Interviewer: The target is a UpxY family transcription antiterminator from Marseilla massiliensis, and its sequence, perhaps a single domain, is: MCSVDDSVTALPNEESGERRQWFVLCDMKPVHAKLPAYKLLAMRGIVCFTPMHERVFTQGGKRRRELVPVVQDLLFARSTLSVLSPIIEATPTLRYRFVRNYHNRHMTVPDEEMERFMRAVNTADSPRYYRPDEITPAMLGRTVRIVGGPLDGYEGRLLKLRGTRTRRLLVELPNLLSVGVDVSPEYVEVV

The binder is a nanobody, numbered straight along its chain, and it starts as: QVQLQESGGGLVQAGGSLRLSCAASGNISDIDVMGWYRQAPGKEREFVAGIAEDDTDLADSVKGRFTISRDNAKNTVYLQMNSLKPEDTAVYYCAAGGEHAQYQYWGQGTQVTVSS

Folding the sequences together gives this model.
């Protein structure tokens, strides 16, 4: 799952080392481990993102809510190499992901794409997440544009849903993760 | 809005101890992470310690000497500093923020001076 290459020389910090980028990271800690990467990075003041969802359980007759990562080993951090690399080097369970077949090229997400994805996640009341291998052509409907509401200007494919009047727009980080976001039909314009 | 108030700084001899406190008030439901930074004259502000729920982290330079803890009833975070060295001399700042965001709120700072 996580791509790690300890056999190559560390990248120079001057591959745009002073430019802030959204790096894709892998947290190799098991579920429920102490100090998961998203907490560690937050404590160090690193802007990070991983989709979270609530897990509801009962404790002592009371309902309790807990936010946990939707995808345990996936997270994104916006930083520079010079700031982020020392933290990763000191954290054996935390790794950069690298571009396939280019073990010296860090995997990143363009700012616009990341911001677009995060806005969709943060706007959604009941987001549904899909890994790339969970989406089949049979699931995809019409290409639409959203006109109005909090997702005004978004374009994408609708998911085919049975027995509901709701429309779900698929917003993607290509080859990483997608989120299905409910949108009101009156805002949907077929392209 | 959140306000952070540091206390407990001062002058101490090398090898001594101090306990810093940071009390949070205001919209404290917006806070998931609290921590301590320090800034020595002529240097950039650096991370010292952080706490989120039951998880804590410390900068390598202070591990074994400092601990961070909190009192949820008082909305207060503490930094216990032991075996202080002259290089620990700095203004110590309390910081707070959301779980996935940069620290948004900062205290005014408290001076810690460690004499040899």
């Amino acid at each position: 799952m996580c791509s790690v290459d300890d056999s190559v020389t560390a990248l120079p910090n001057e591959e745009s080392g002073e430019r802030r980028q959204w790096f894709v990271l892998c947290d190799m800690k098991p579920v429920h481990a102490k100090l998961p990467a998203y907490k560690l990075l937050a404590m160090r003041g690193i802007v990070c993102f991983t989709p979270m969802h609530e897990r509801v359980f009962t404790q002592g007759g009371k309902r309790r809510r807990e936010l946990v990562p939707v995808v345990q080993d996936l997270l994104f951090a916006r930083s520079t190499l010079s700031v982020l690399s020392p933290i990763i080097e000191a954290t054996p369970t935390l790794r950069y992901r690298f571009v396939r077949n280019y073990h010296n090229r860090h995997m990143t997400v363009p700012d616009e794409e990341m911001e677009r994805f995060m806005r969709a996640v943060n706007t959604a009341d009941s987001p549904r997440y899909y890994r790339p291998d969970e989406i089949t052509p049979a699931m995809l409907g019409r290409t639409v544009r959203i006109v109005g509401g909090p997702l005004d200007g978004y374009e994408g494919r609708l998911l085919k849903l049975r027995g509901t009047r709701t429309r779900r727009l698929l917003v993607e980080l290509p080859n990483l993760l997608s989120v299905g976001v409910d949108v009101s039909p009156e805002y949907v314009e077929v392209v | 809005q959140v306000q952070l108030q540091e206390s407990g700084g001062g002058l101490v001899q090398a090898g001594g101890s101090l306990r810093l406190s940071c009390a949070a008030s205001g919209n404290i439901s917006d806070i998931d992470v609290m921590g301590w930074y320090r800034q020595a004259p002529g240097k950039e502000r650096e991370f010292v310690a952080g706490i989120a729920e039951d998880d804590t982290d410390l900068a390598d330079s202070v591990k074994g000497r400092f601990t961070i803890s909190r009192d949820n009833a008082k909305n207060t975070v503490y930094l216990q500093m032991n075996s202080l060295k002259p290089e620990d001399t700095a203004v110590y700042y309390c910081a707070a923020g959301g779980e996935h965001a940069q620290y948004q709120y900062w205290g005014q700072g408290t001076q810690v001076t460690v004499s040899s």

Every ranking here comes from judging the interface in a predicted structure, so poses and outcomes alike are computed, not measured. The first round makes three CDR2 substitutions, I51→L + E53→T + L58→I. What happens?

Designer: The variant ranks lower, so the starting design remains the running best. E53 forms a salt bridge with the target's K39, and T53 only grazes that lysine. Residues 51 and 58 touch the target lightly at most, before and after. Losing a negative charge opposite a lysine is a likely reason, though the three changes came together.

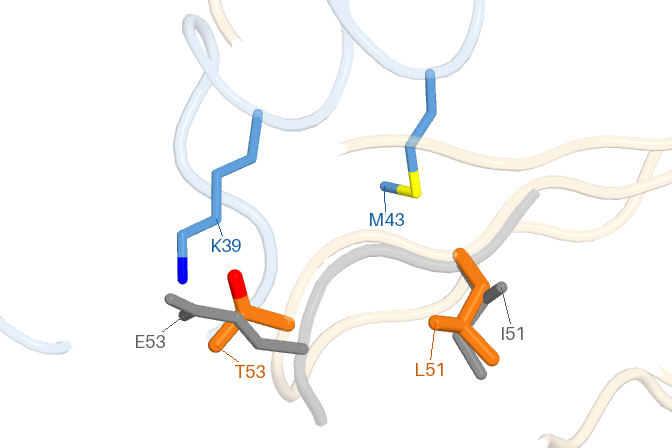
Close-up of I51→L and E53→T near target residues K39 and M43, with the old side chains gray, the new ones orange and the target blue. The close-ups each come from a single predicted structure, whose polar contacts are dashed; the text follows the consensus of the predictions, so the two can differ.

Interviewer: CDR2 again, on the starting design: I51→M + A52→Q + L58→I?

Designer: This ranks far lower and is dropped. A52 sits against the target's M43, while I51 and L58 make only slight contact. With the substitutions, the model finds no dependable binding position. Q52 is larger and more polar than alanine, which may suit the spot beside M43 poorly, but the round can't separate the three.

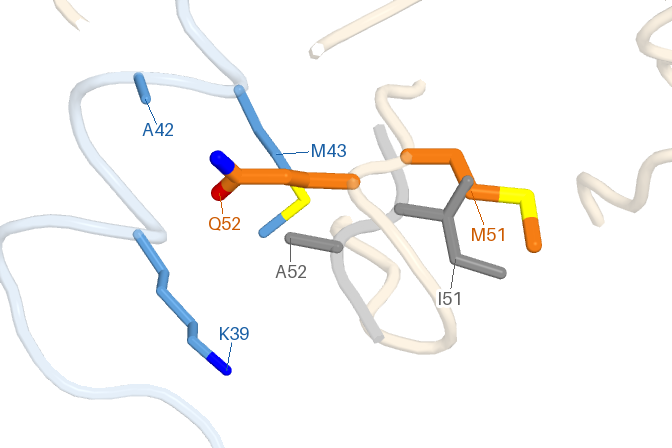
Close-up of I51→M and A52→Q, with target residues K39, A42 and M43.

Interviewer: Now one substitution in CDR3, Y103→M. Does it help?

Designer: It ranks higher and becomes the running best. Y103's side chain hydrogen-bonds to the backbone of the target's M43 and packs on M43 and G45; M103 keeps only the M43 packing. The binder also shifts: D32 gains a salt bridge with K39, and A52 now packs on K34, while V33 loses A42 and M43. The new salt bridge may repay what the tyrosine gave up.

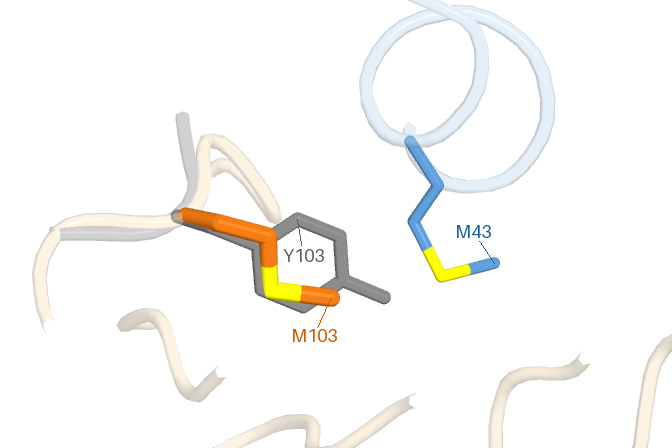
Close-up of Y103→M beside target residue M43.

Interviewer: With M103 in place, what does its neighbor do in Q102→G?

Designer: It is predicted to diminish binding, so Q102 stays. Q102 has only a faint contact with the target's A42, and G102 lightly touches G45, I46 and V47 instead. The larger change is elsewhere: the pose moves, V33 returns to A42 and M43, but D32 loses its salt bridge with K39 and F47 its packing on M43. Those losses probably outweigh the gain.

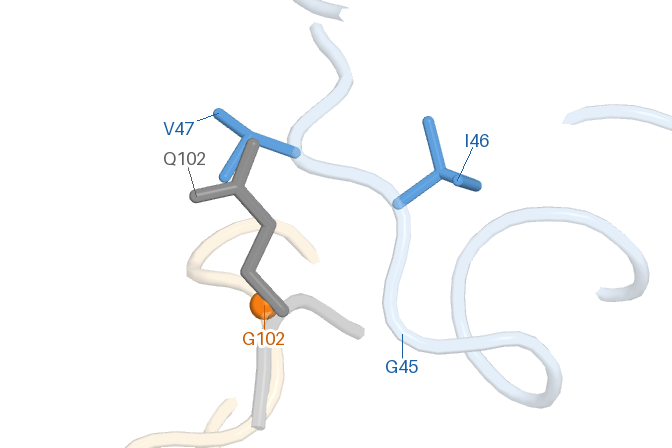
Close-up of Q102→G, with target residues G45, I46 and V47.

Interviewer: What if A52 in CDR2 is simply made bigger, A52→L?

Designer: The variant ranks far lower and isn't kept. In the running best, A52 packs on the target's K34 and L35. With L52, the prediction no longer settles on a binding mode. Leucine is greasy enough for L35, so its extra bulk is the likelier problem.

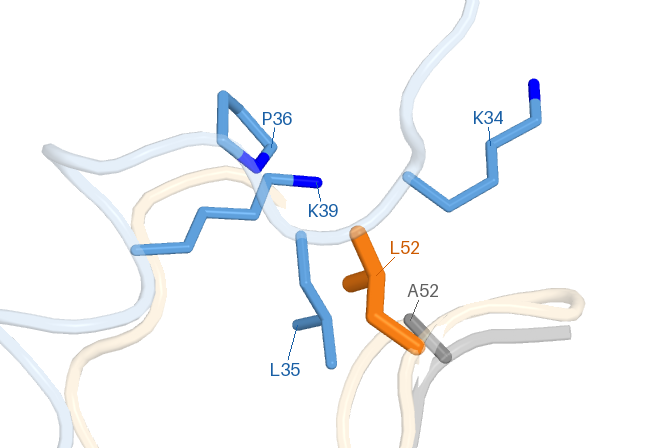
Close-up of A52→L near target residues K34, L35, P36 and K39.

Interviewer: Three more in CDR2: G50→S + D55→L + A59→R?

Designer: Far lower again, and the running best stands. D55 matters most by contact: its side chain hydrogen-bonds to the backbone of the target's K34 and L35 and packs on both. G50 and A59 have only marginal contacts. The variant has no reliable pose. Leucine can't make D55's hydrogen bonds, and R59 adds positive charge near the target's R44; either could contribute.

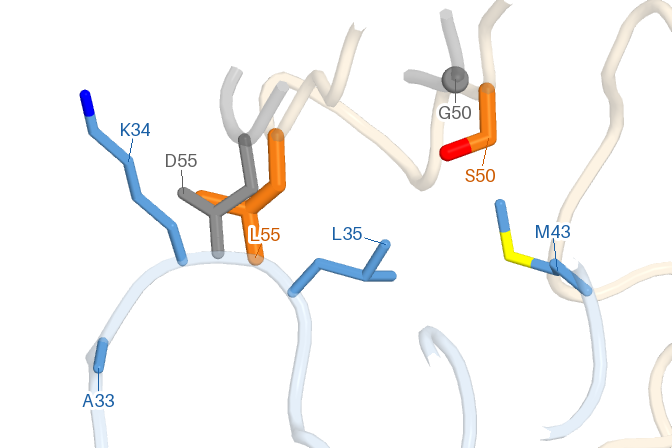
Close-up of G50→S and D55→L, with target residues A33, K34, L35 and M43.

Interviewer: And trading acids for similar polar residues, D32→Q + E53→Q + D55→E, across CDR1 and CDR2?

Designer: It ranks lower and is set aside. Q32 still hydrogen-bonds to the target's K39, but D32's salt bridge is gone. Q53 loses E53's salt bridge with K34, and E55 keeps its packing on K34 and L35 without D55's backbone hydrogen bonds. Glutamine is neutral, so weaker attraction to the lysines is a reasonable inference.

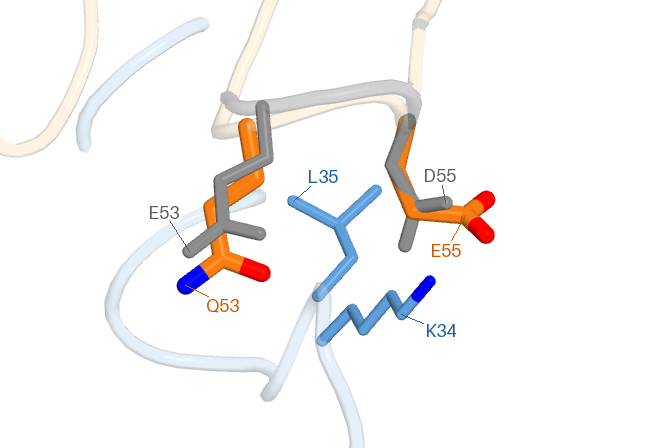
Close-up of E53→Q and D55→E against target residues K34 and L35.

Interviewer: Next, A52→D + D57→L in CDR2, with A101→M in CDR3?

Designer: This trio ranks far lower, and the running best is unchanged. D57 forms a salt bridge with the target's R44 and packs on L40 and M43; A101 packs on K39. None of this survives in a trustworthy pose. Leucine can't pair with an arginine, which may hurt, but all three sites had contacts to lose.

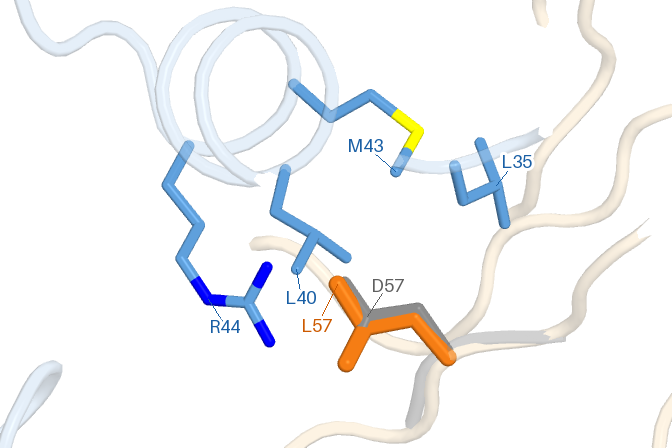
Close-up of D57→L, with target residues L35, L40, M43 and R44.

Interviewer: D32→M tests that CDR1 position alone. How does it fare?

Designer: It ranks lower, so D32 stays. The aspartate's salt bridge with the target's K39 disappears, and M32 finds no steady partner. The pose adjusts so that E53 reaches K39, yet A52 comes away from K34 and L35. An uncharged side chain can't replace an acid facing lysine, and the shift doesn't seem to make up for it.

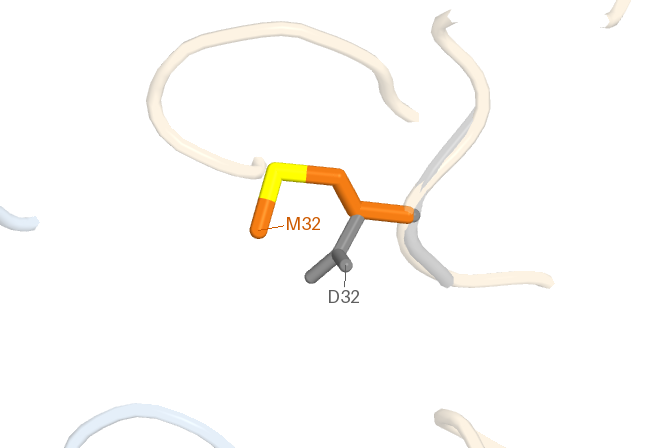
Close-up of D32→M, where no target residue lies close enough to be drawn.

Interviewer: D57→E keeps the charge and lengthens the side chain. Is that enough?

Designer: It ranks level with the running best, so D57 is retained. E57 preserves the salt bridge with the target's R44 and the packing on M43, swapping L40 for R44 as a packing partner. The pose does differ, but keeping the negative charge probably explains the tie.

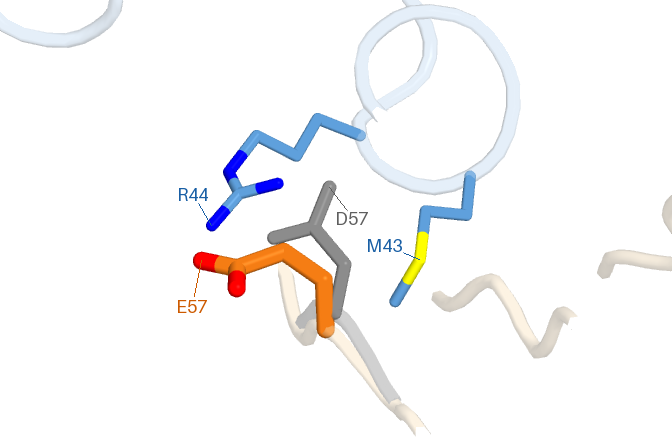
Close-up of D57→E beside target residues M43 and R44.

Interviewer: Over in CDR3, E99→N?

Designer: No real change in rank, and E99 remains. Both side chains only brush the target's Y38, K39 and L67. With so little contact either way, swapping one polar residue for another has little to disturb.

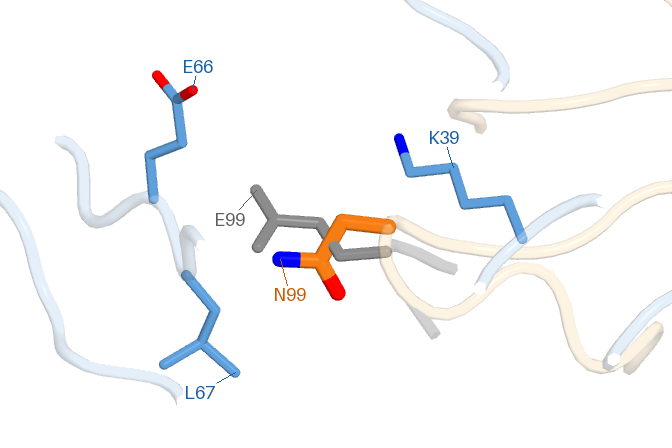
Close-up of E99→N, with target residues K39, E66 and L67.

Interviewer: A bulkier, greasier set: A52→W + D55→I in CDR2 and H100→V in CDR3?

Designer: Predicted binding diminishes, and the set is discarded. W52 does gain packing on the target's L35, P36 and K39, and I55 still packs on K34 and L35. But D55's backbone hydrogen bonds vanish, and E53 loses its salt bridge with K34. More greasy contact apparently doesn't pay for lost polar ones, though no single substitution can be blamed.

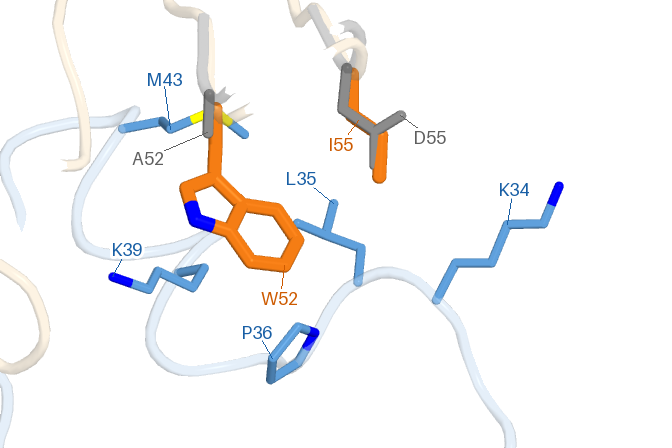
Close-up of A52→W and D55→I, with target residues K34, L35, P36, K39 and M43.

Interviewer: A101→S is a tiny substitution in CDR3. Does it register?

Designer: Heavily: it ranks far lower, and A101 stays. The alanine packs on the target's K39; with serine, no convincing pose remains. Serine is only slightly larger but polar, so this spot may dislike polarity. The contacts alone don't explain so large a drop.

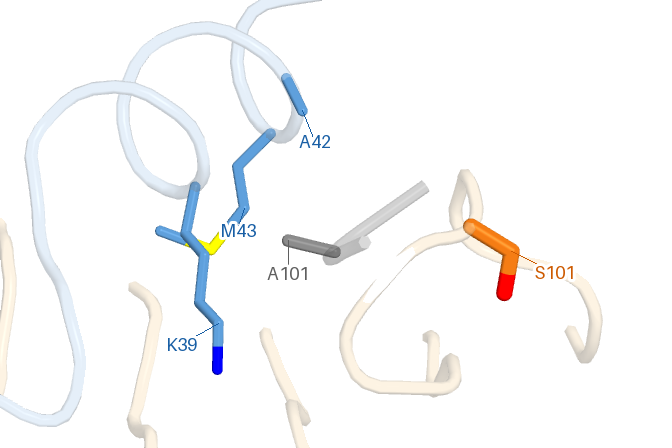
Close-up of A101→S near target residues K39, A42 and M43.

Interviewer: Back at CDR2, A52→P?

Designer: Far lower, so the alanine holds its place. A52's packing on the target's K34 and L35 is lost along with any confident pose. Proline is rigid and may not suit this loop, though that's an inference.

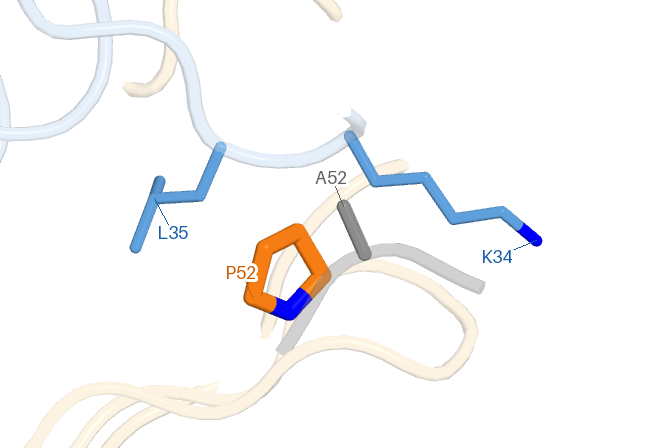
Close-up of A52→P, with target residues K34 and L35.

Interviewer: Now three basic or potentially basic residues: D57→K in CDR2, plus H100→R + A101→H in CDR3?

Designer: The combination ranks far lower and goes no further. D57 pairs with the target's R44, A101 packs on K39, and H100 makes only light contact with A42 and L67. The predicted complex loses its definition. K57 would put positive charge opposite an arginine, a plausible source of repulsion, but the other two changes may share the blame.

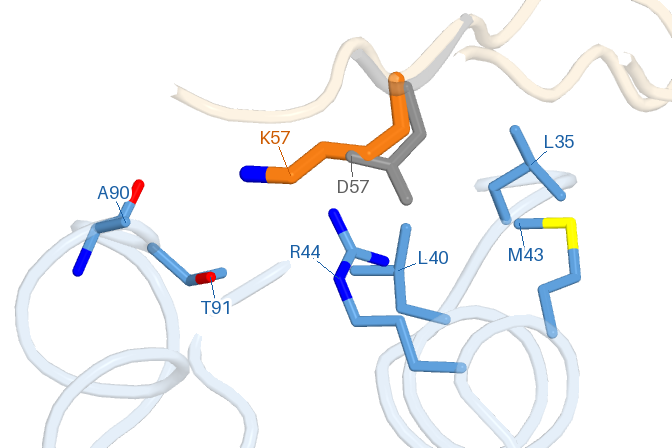
Close-up of D57→K, with target residues L35, L40, M43, R44, A90 and T91.

Interviewer: E99 again, this time E99→I?

Designer: This one ranks higher and becomes the running best, joining M103. E99 barely met the target, whereas I99 packs on Y38 and K39. The pose shifts too: V33 regains A42 and M43, while D32 loses its salt bridge with K39 and A52 its packing on K34 and L35. A greasy side chain beside Y38 probably helps.

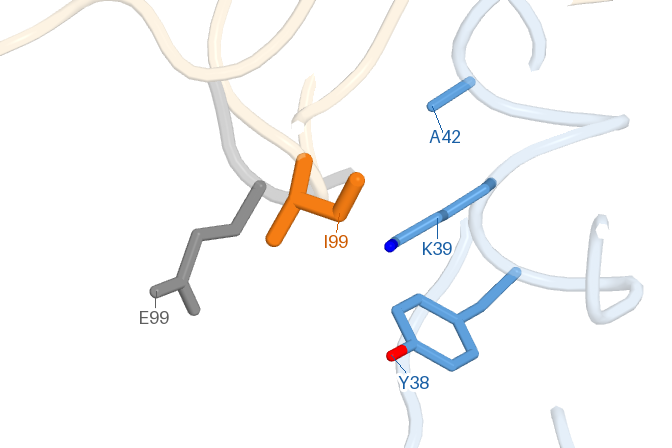
Close-up of E99→I, with target residues Y38, K39 and A42.

Interviewer: And L58→Y, at the edge of CDR2?

Designer: It ranks about the same, so L58 stays. Leucine and tyrosine alike only skim the target's R44, which leaves the added ring little to act on.

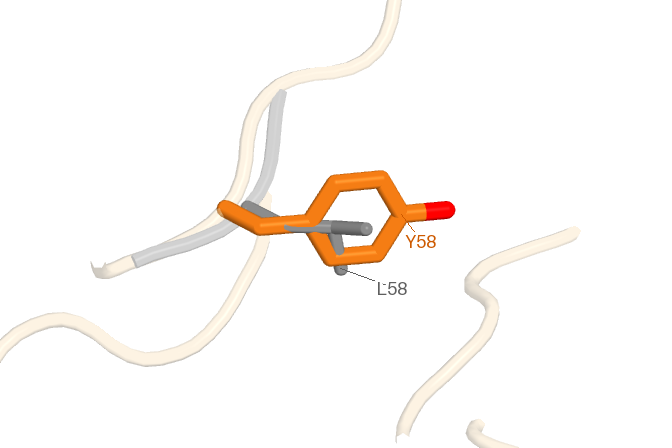
Close-up of L58→Y, where no target residue lies close enough to be drawn.

Interviewer: Three together in CDR3: H100→F + Q102→G + M103→Y?

Designer: The trio is predicted to boost binding and becomes the running best. F100 packs on the target's Y38, C48, F49, T50 and M52, where H100 packed only on F49 and T50. Its backbone also hydrogen-bonds with C48's. Y103 recovers the side-chain hydrogen bond to M43's backbone and packs on M43 and G45, while G102 merely touches G45, I46 and V47. The aromatic F100 probably suits this greasy patch, but the three aren't separated.

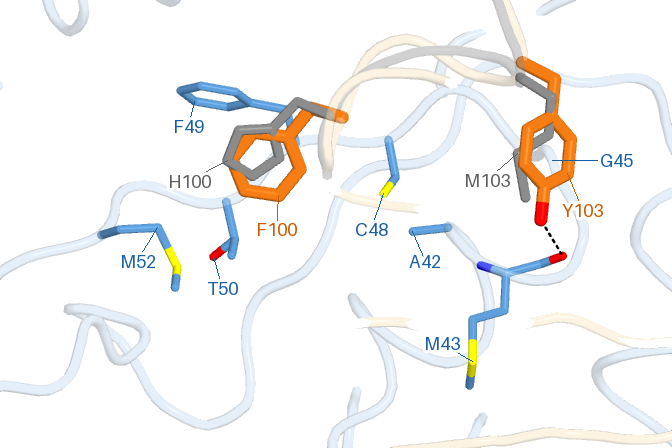
Close-up of H100→F and M103→Y, with target residues A42, M43, G45, C48, F49, T50 and M52.

Interviewer: So where does the design end up?

Designer: That last variant is the overall best, ranking far above the start. It differs by E99→I, H100→F and Q102→G, with Y103 back to its original tyrosine. Whether it truly binds is unknown. Its sequence is: QVQLQESGGGLVQAGGSLRLSCAASGNISDIDVMGWYRQAPGKEREFVAGIAEDDTDLADSVKGRFTISRDNAKNTVYLQMNSLKPEDTAVYYCAAGGIFAGYQYWGQGTQVTVSS

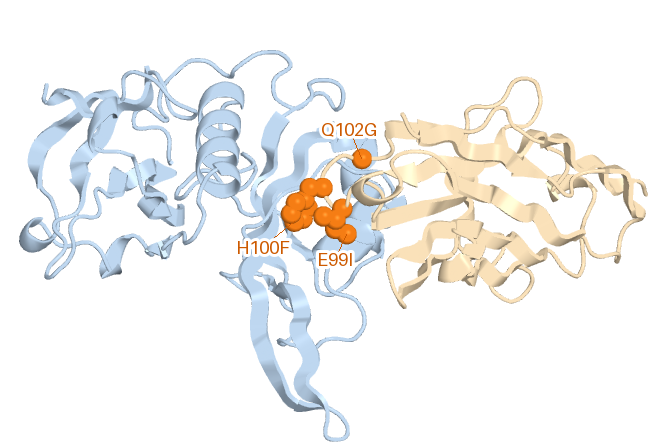
The whole final complex, target pale blue and binder pale orange, with the side chains that differ from the start as orange spheres.

Interviewer: What does this target want from a binder?

Designer: The predictions favor acids in CDR2 facing the target's basic residues: E53 and D55 at K39, and D57 at R44, where glutamate does equally well. Neutral replacements at 53 and 55 appear only in losing combinations, as do leucine and lysine at 57. D32 is less clear: both replacements rank lower, one of them alone, yet the final pose shows no contact for it.

In CDR3, they favor a greasy residue at 99 against Y38 and, with less certainty, an aromatic at 100 for the patch from C48 to M52. Position 103 accepts tyrosine or methionine depending on its neighbors, and G102 ranks lower alone but higher alongside F100 and Y103.

Avoid replacing the small alanines. At 52, leucine and proline each fail alone, and glutamine, aspartate and tryptophan fail in company. At 101, even serine is too much.